Client: The target is the mRNA interferase toxin HigB, with this sequence: MRVVAKRVLLAFGDKHPIARQALLAWHEEAIKAAWMTPQDIKARYATASFVGRNRVVFNIKGNDYRLIVAIAYRIGVVYIKFIGTHGEYDRIDAETVELE

The starting design is a 94-residue minibinder: SAKEELRDVKRRIYNLLINIGFKPFLNFIKRVSPKVTDVLLDVLVKALFKDFDDKGIEKYVEKQSKKNKVSKKDKKAILKVALKAHKVLTAKDQ

Folding the sequences together gives this model.
Amino acid sequence: MRVVAKRVLLAFGDKHPIARQALLAWHEEAIKAAWMTPQDIKARYATASFVGRNRVVFNIKGNDYRLIVAIAYRIGVVYIKFIGTHGEYDRIDAETVELE
Amino acid sequence: SAKEELRDVKRRIYNLLINIGFKPFLNFIKRVSPKVTDVLLDVLVKALFKDFDDKGIEKYVEKQSKKNKVSKKDKKAILKVALKAHKVLTAKDQ
Repeated sequence: MRVVAKRVLLAFGDKHPIARQALLAWHEEAIKAAWMTPQDIKARYATASFVGRNRVVFNIKGNDYRLIVAIAYRIGVVYIKFIGTHGEYDRIDAETVELE
Repeated sequence: SAKEELRDVKRRIYNLLINIGFKPFLNFIKRVSPKVTDVLLDVLVKALFKDFDDKGIEKYVEKQSKKNKVSKKDKKAILKVALKAHKVLTAKDQ
């Protein structure tokens, strides 16, 4: 997949060192992956939640962090929509959250 | 880099619309300059990235057309193709 924007993950990892290795590992998997359907993701990430038709919530470093992406499956692109702590995730709407 | 990511997404959109033979896009690129095609691709990238609805696409086409001094005729063509292509790019599982 093409992940947009890796810099968002790097910035969060710089601020939250505990999450950094797990986010980089997720990123390495995502760039190598050919996710064509939600099932391809679920097969690798059993705890992933599907919210709306094109958004996925990943658990990072157990339940400590949430990563939300939107996926354009037809062009193989993953858009980072949110990365935050569990507490920050509880204060947003996963279906509508945008960066910034 | 952010510029490389955006170029790659535009290339993927362009290639998909060509490969599926999407007539609104094929007819559009025959009639307009490469600059106007790039404005359409910028609109589609933004629409995907910000998850725009049709009103959001319309507003962004207006903004980009003013910024790039796109003619009224070409602005209408961009909007028509953008609305149709965005539905193709975001096609839902049924």

Where does it sit?

Consultant: On HigB's strands and neighboring loops, where nonpolar V4, I75 and V77 and aromatic Y79 lie among basic residues such as R2, R53, R74 and K81. The binder faces them mainly with helices 1 and 3. All structures and binding outcomes here are computed, not measured.

Client: What does E5S+L89F do to the starting design?

Consultant: It is expected to hurt, so the start remains the parent, the design we build on. In helix 1, E5 rests against target V4, which the shorter serine hardly reaches. F89 in helix 5 gains contact with target I75, apparently without compensating.

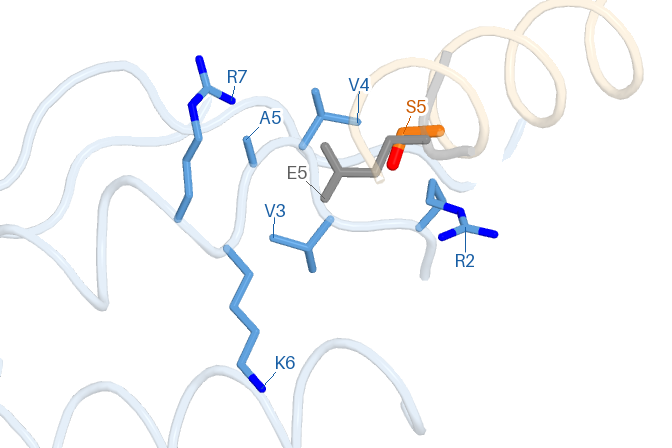
E5S near target R2 through R7, with the old side chain gray, the new one orange and target residues blue. Only one of the repeated predictions is pictured each time, with dashes for its possible hydrogen bonds; the text counts only contacts that most of the models share.

Client: And E5F+D51H?

Consultant: The calculation strongly disfavors it. The parent's E5 meets target V4, and its loop residue D51 grazes target R55, K81 and E98. The variant cannot be placed reliably, so contacts cannot tell us which mutation is responsible.

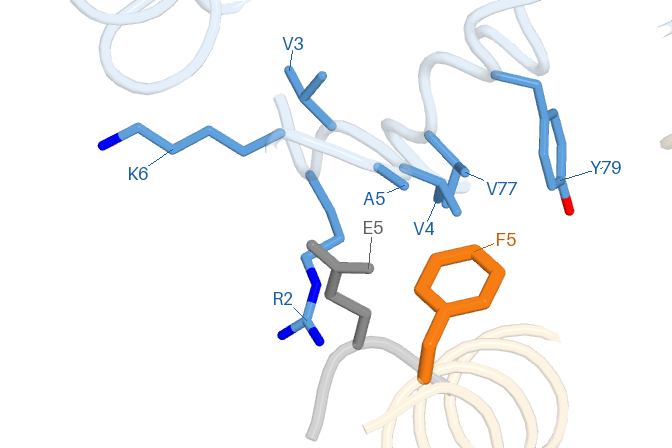
E5F with nearby target residues, including V4, V77 and Y79.

Client: What about A91G alone?

Consultant: It is predicted to bind more tightly and becomes the parent. This loop position loses a faint contact with target R74, while binder E5 gains a hydrogen bond to the backbone of target K6. Glycine's flexibility may let the binder settle differently, though the link is indirect.

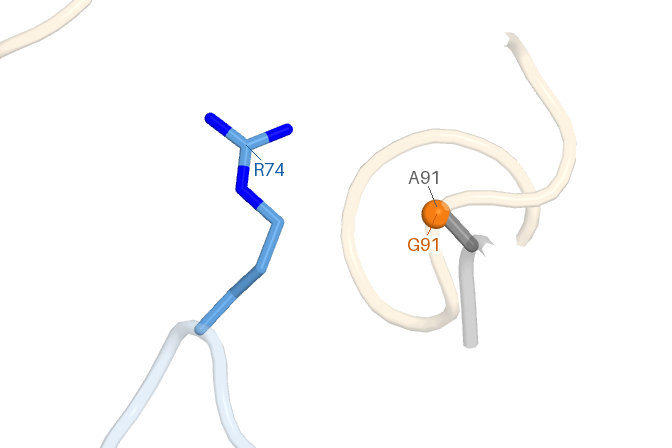
A91G beside target R74.

Client: How does L16I+K50F fare?

Consultant: It is predicted to bind much more weakly. Position 16 in helix 1 keeps touching target I75. In helix 3, F50 makes a backbone hydrogen bond to target R53 and lies against target E98. An aromatic ring may suit that acid less than lysine does, but isoleucine's branching could also strain helix 1.

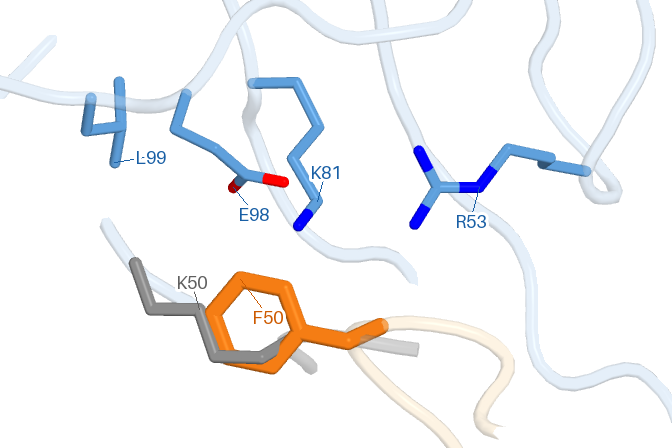
K50F among target R53, K81, E98 and L99.

Client: And L16Y+F49N?

Consultant: This pair is favored, and both mutations carry forward. Y16 lies against target R74 as well as I75. N49, in helix 3, retains the contact with target Y79 and the backbone hydrogen bond to target K81, adding a side-chain bond to that lysine. A broad ring suits arginine's flat face and an amide suits lysine, so either could contribute.

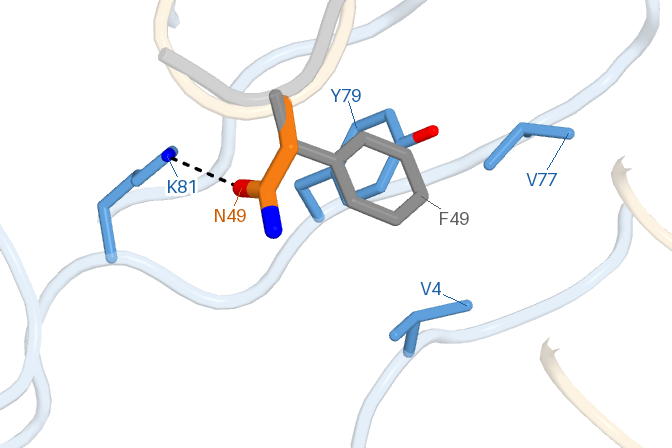
F49N with target V4, V77, Y79 and K81.

Client: What happens with Y16S?

Consultant: Predicted binding weakens. Serine scarcely reaches target R74 and I75, and the binder also loses L48's contact with target Y79 and D93's salt bridge to target R74. This single mutation suggests that the ring helps seat the wider interface.

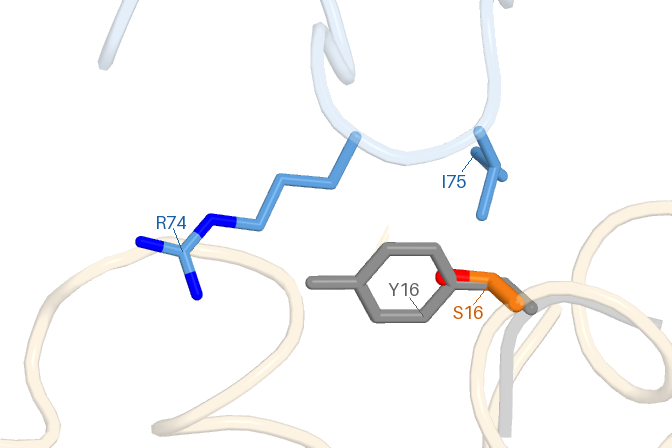
Y16S beside target R74 and I75.

Client: How about I13T+L48K?

Consultant: It is expected to hurt badly. In the parent, I13 in helix 1 brushes target I75 and L48 in helix 3 leans on target Y79. The variant has no dependable placement. Making both nonpolar positions polar may disturb the interface or the binder's own fold.

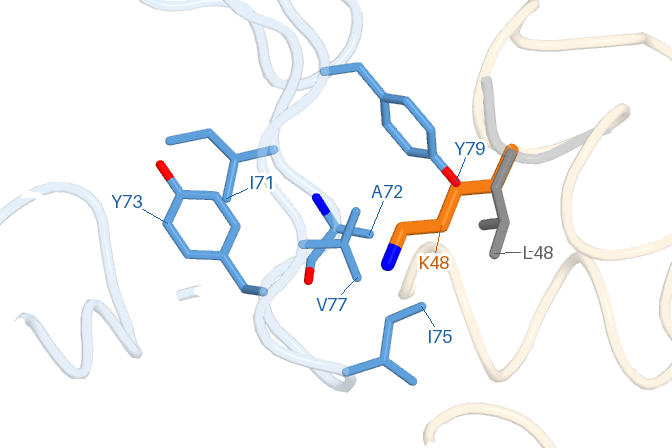
L48K overlaid on the parent's pose, near target residues including I75, V77 and Y79.

Client: And E5K+N49E?

Consultant: The calculation disfavors it. K5 shifts to target R2, giving up E5's contacts with target V4, A5 and the K6 backbone. E49 keeps the backbone bond to target K81 but loses the side-chain one, and no salt bridge forms despite the opposite charges.

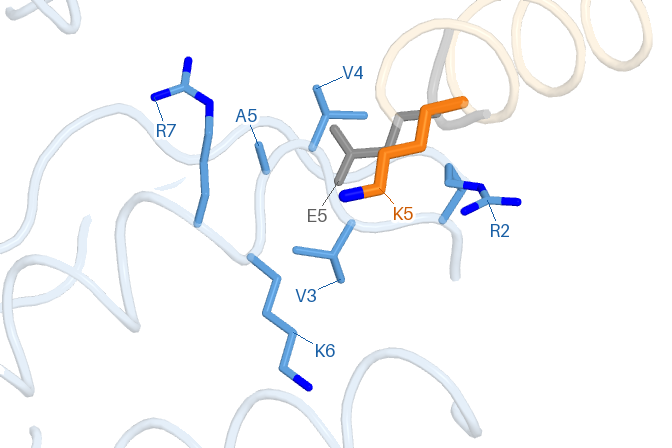
E5K alongside target R2 through R7.

Client: What does Y16D do?

Consultant: Much weaker binding is predicted. Aspartate still touches target R74 and I75 and even forms a salt bridge with R74. However, binder E5 and V88 lose hydrogen bonds to target K6 and R74, respectively, and L48 leaves target Y79. A charge pair seems a poor substitute for the ring.

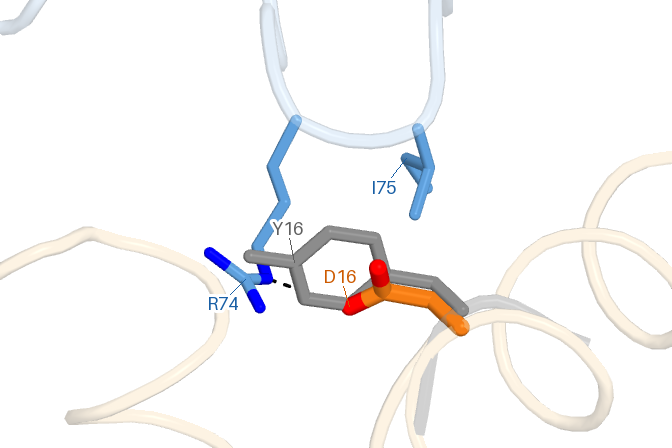
Y16D next to target R74 and I75.

Client: What about I13V+K50H?

Consultant: The prediction is essentially unchanged, so the parent stays. Valine grazes target I75 as isoleucine does. H50 keeps the backbone bond to target R53, trades a salt bridge with target E98 for a hydrogen bond, and removes a positive charge near target K81. Those effects may cancel.

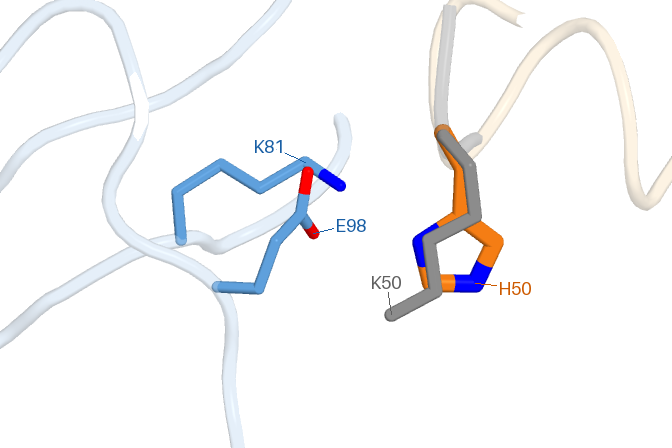
K50H with target K81 and E98.

Client: And N49F+V88D?

Consultant: That design is expected to bind more weakly. Phenylalanine reaches target V4 but forfeits the side-chain bond to target K81. D88 in helix 5 keeps its backbone bond to target R74 and adds a salt bridge. The result fits a preference for N49, although D88 could carry its own cost.

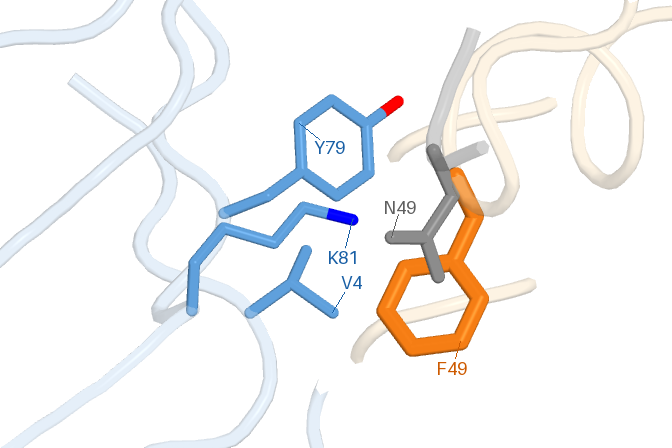
N49F among target V4, Y79 and K81.

Client: How does Y16I+L89K compare?

Consultant: It is heavily disfavored, and its position on HigB is uncertain. It removes the ring lying against target R74 and I75 and puts a positive charge where L89 skims those same residues. Lost packing and repulsion are both plausible, but neither is isolated.

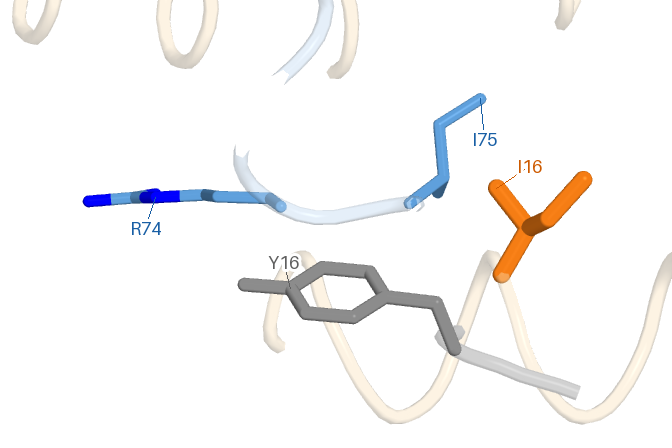
Y16I overlaid on the parent's pose, beside target R74 and I75.

Client: What about V45I?

Consultant: The calculation is indifferent, and the parent is retained. Either side chain at this helix 3 position only brushes target Y79. Binder K50 loses its backbone bond to target R53 but also moves away from the like charge of target K81.

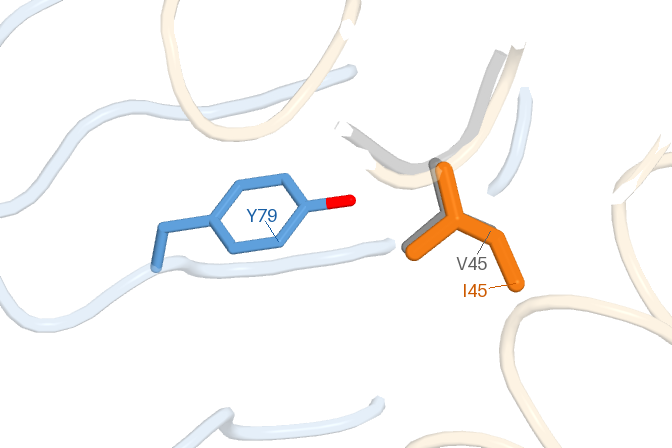
V45I near target Y79.

Client: And R12D+Y16D?

Consultant: It is predicted to bind far more weakly, in a different pose. The parent's R12, in helix 1, lies against target R2 and hydrogen-bonds to the backbone of target I75 and G76. Aspartate's side chain cannot donate such bonds. Instead, D12 pairs with target K81 and D16 with target R7, suggesting that the original anchoring is lost.

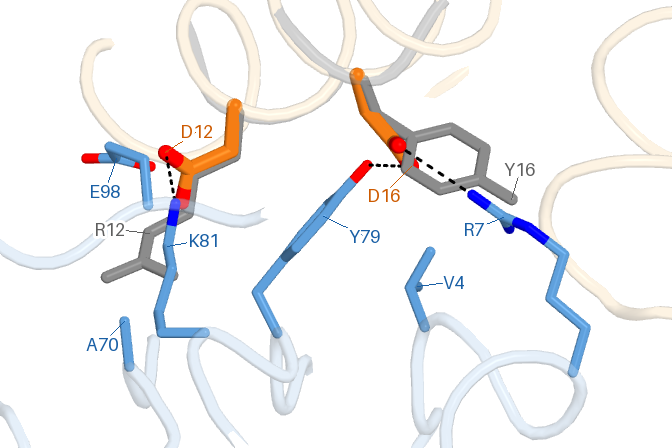
R12D+Y16D with the old binder overlaid on the new pose, near target residues including R7, Y79, K81 and E98.

Client: What comes of Y16R+L89E?

Consultant: The pair is expected to hurt. R16 still contacts target R74 and I75 but brings like charges together, while E89 hardly engages either residue. Binder E5 gains a salt bridge to target R7 yet loses target V4 and K6, and L48 loses target Y79. Repulsion may be unsettling the fit.

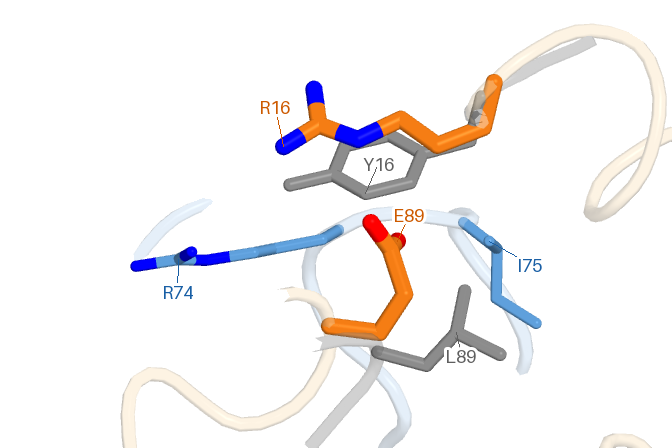
Y16R+L89E beside target R74 and I75.

Client: And V45A+D51Q?

Consultant: It is expected to help, and becomes the parent. A45 remains marginal to target Y79. In the loop, Q51 replaces a salt bridge to target R53 with packing and hydrogen bonds involving both backbones, and also bonds to target R55. That network is the likelier explanation, though neither mutation appears alone.

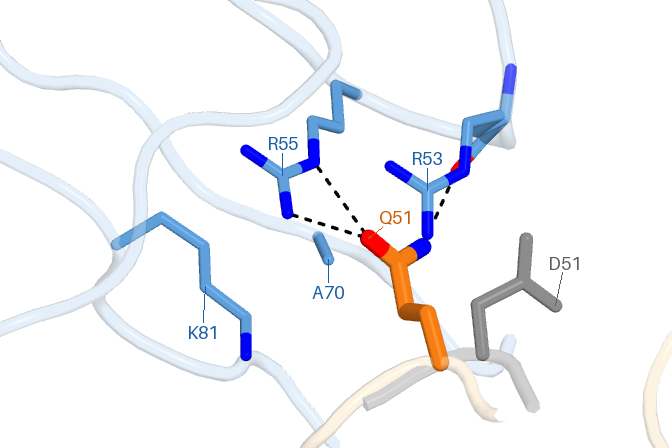
D51Q with target R53, R55, A70 and K81.

Client: What does I18V+T37V do?

Consultant: Predicted binding stays about level, so neither mutation is kept. These positions, in helices 1 and 3, make no lasting contact with HigB before or after, which probably explains it.

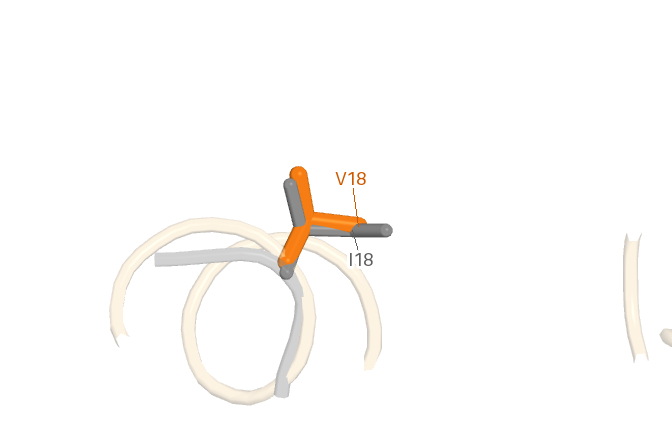
I18V, with no target residue close enough to draw.

Client: Which design ranks highest overall?

Consultant: The one carrying L16Y+V45A+F49N+D51Q+A91G. It is predicted to bind far more tightly than the start, with a confidently modelled interface. Its sequence is: SAKEELRDVKRRIYNYLINIGFKPFLNFIKRVSPKVTDVLLDVLAKALNKQFDDKGIEKYVEKQSKKNKVSKKDKKAILKVALKAHKVLTGKDQ

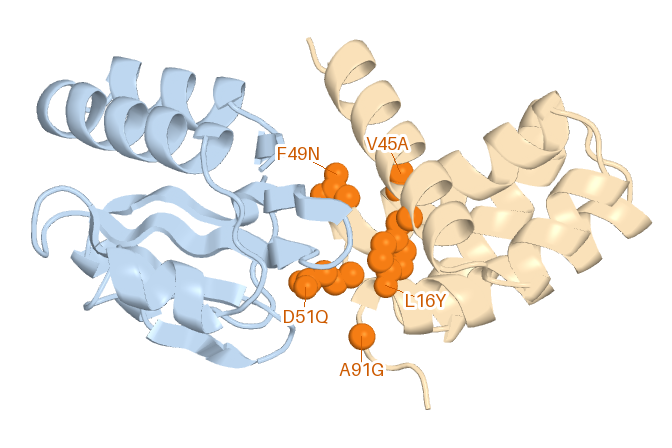
The final complex, with HigB pale blue, the binder pale orange and side chains that differ from the start as orange spheres.

Client: So what does HigB want from a binder?

Consultant: Along helix 1, the predictions favor E5 against target V4 and A5, a long hydrogen-bond donor like R12 reaching the backbone of target I75 and G76, and tyrosine at 16 across target R74 and I75. D8 pairs with target R2 and V9 meets target V77, though neither is varied.

Further along, they favor nonpolar L48 against target Y79 and neutral amides: N49 for target K81, and Q51 for target R53 and R55. These preferences rest on paired mutations. Glycine is favored at 91, between V88 and D93, which hold target R74 by a backbone bond and a salt bridge.

The calculations disfavor small or charged residues at 16, and designs that replace E5, R12 or L48. Although the site is basic, adding acids is no shortcut: new salt bridges repeatedly accompany weaker predicted binding when existing packing and hydrogen bonds are lost.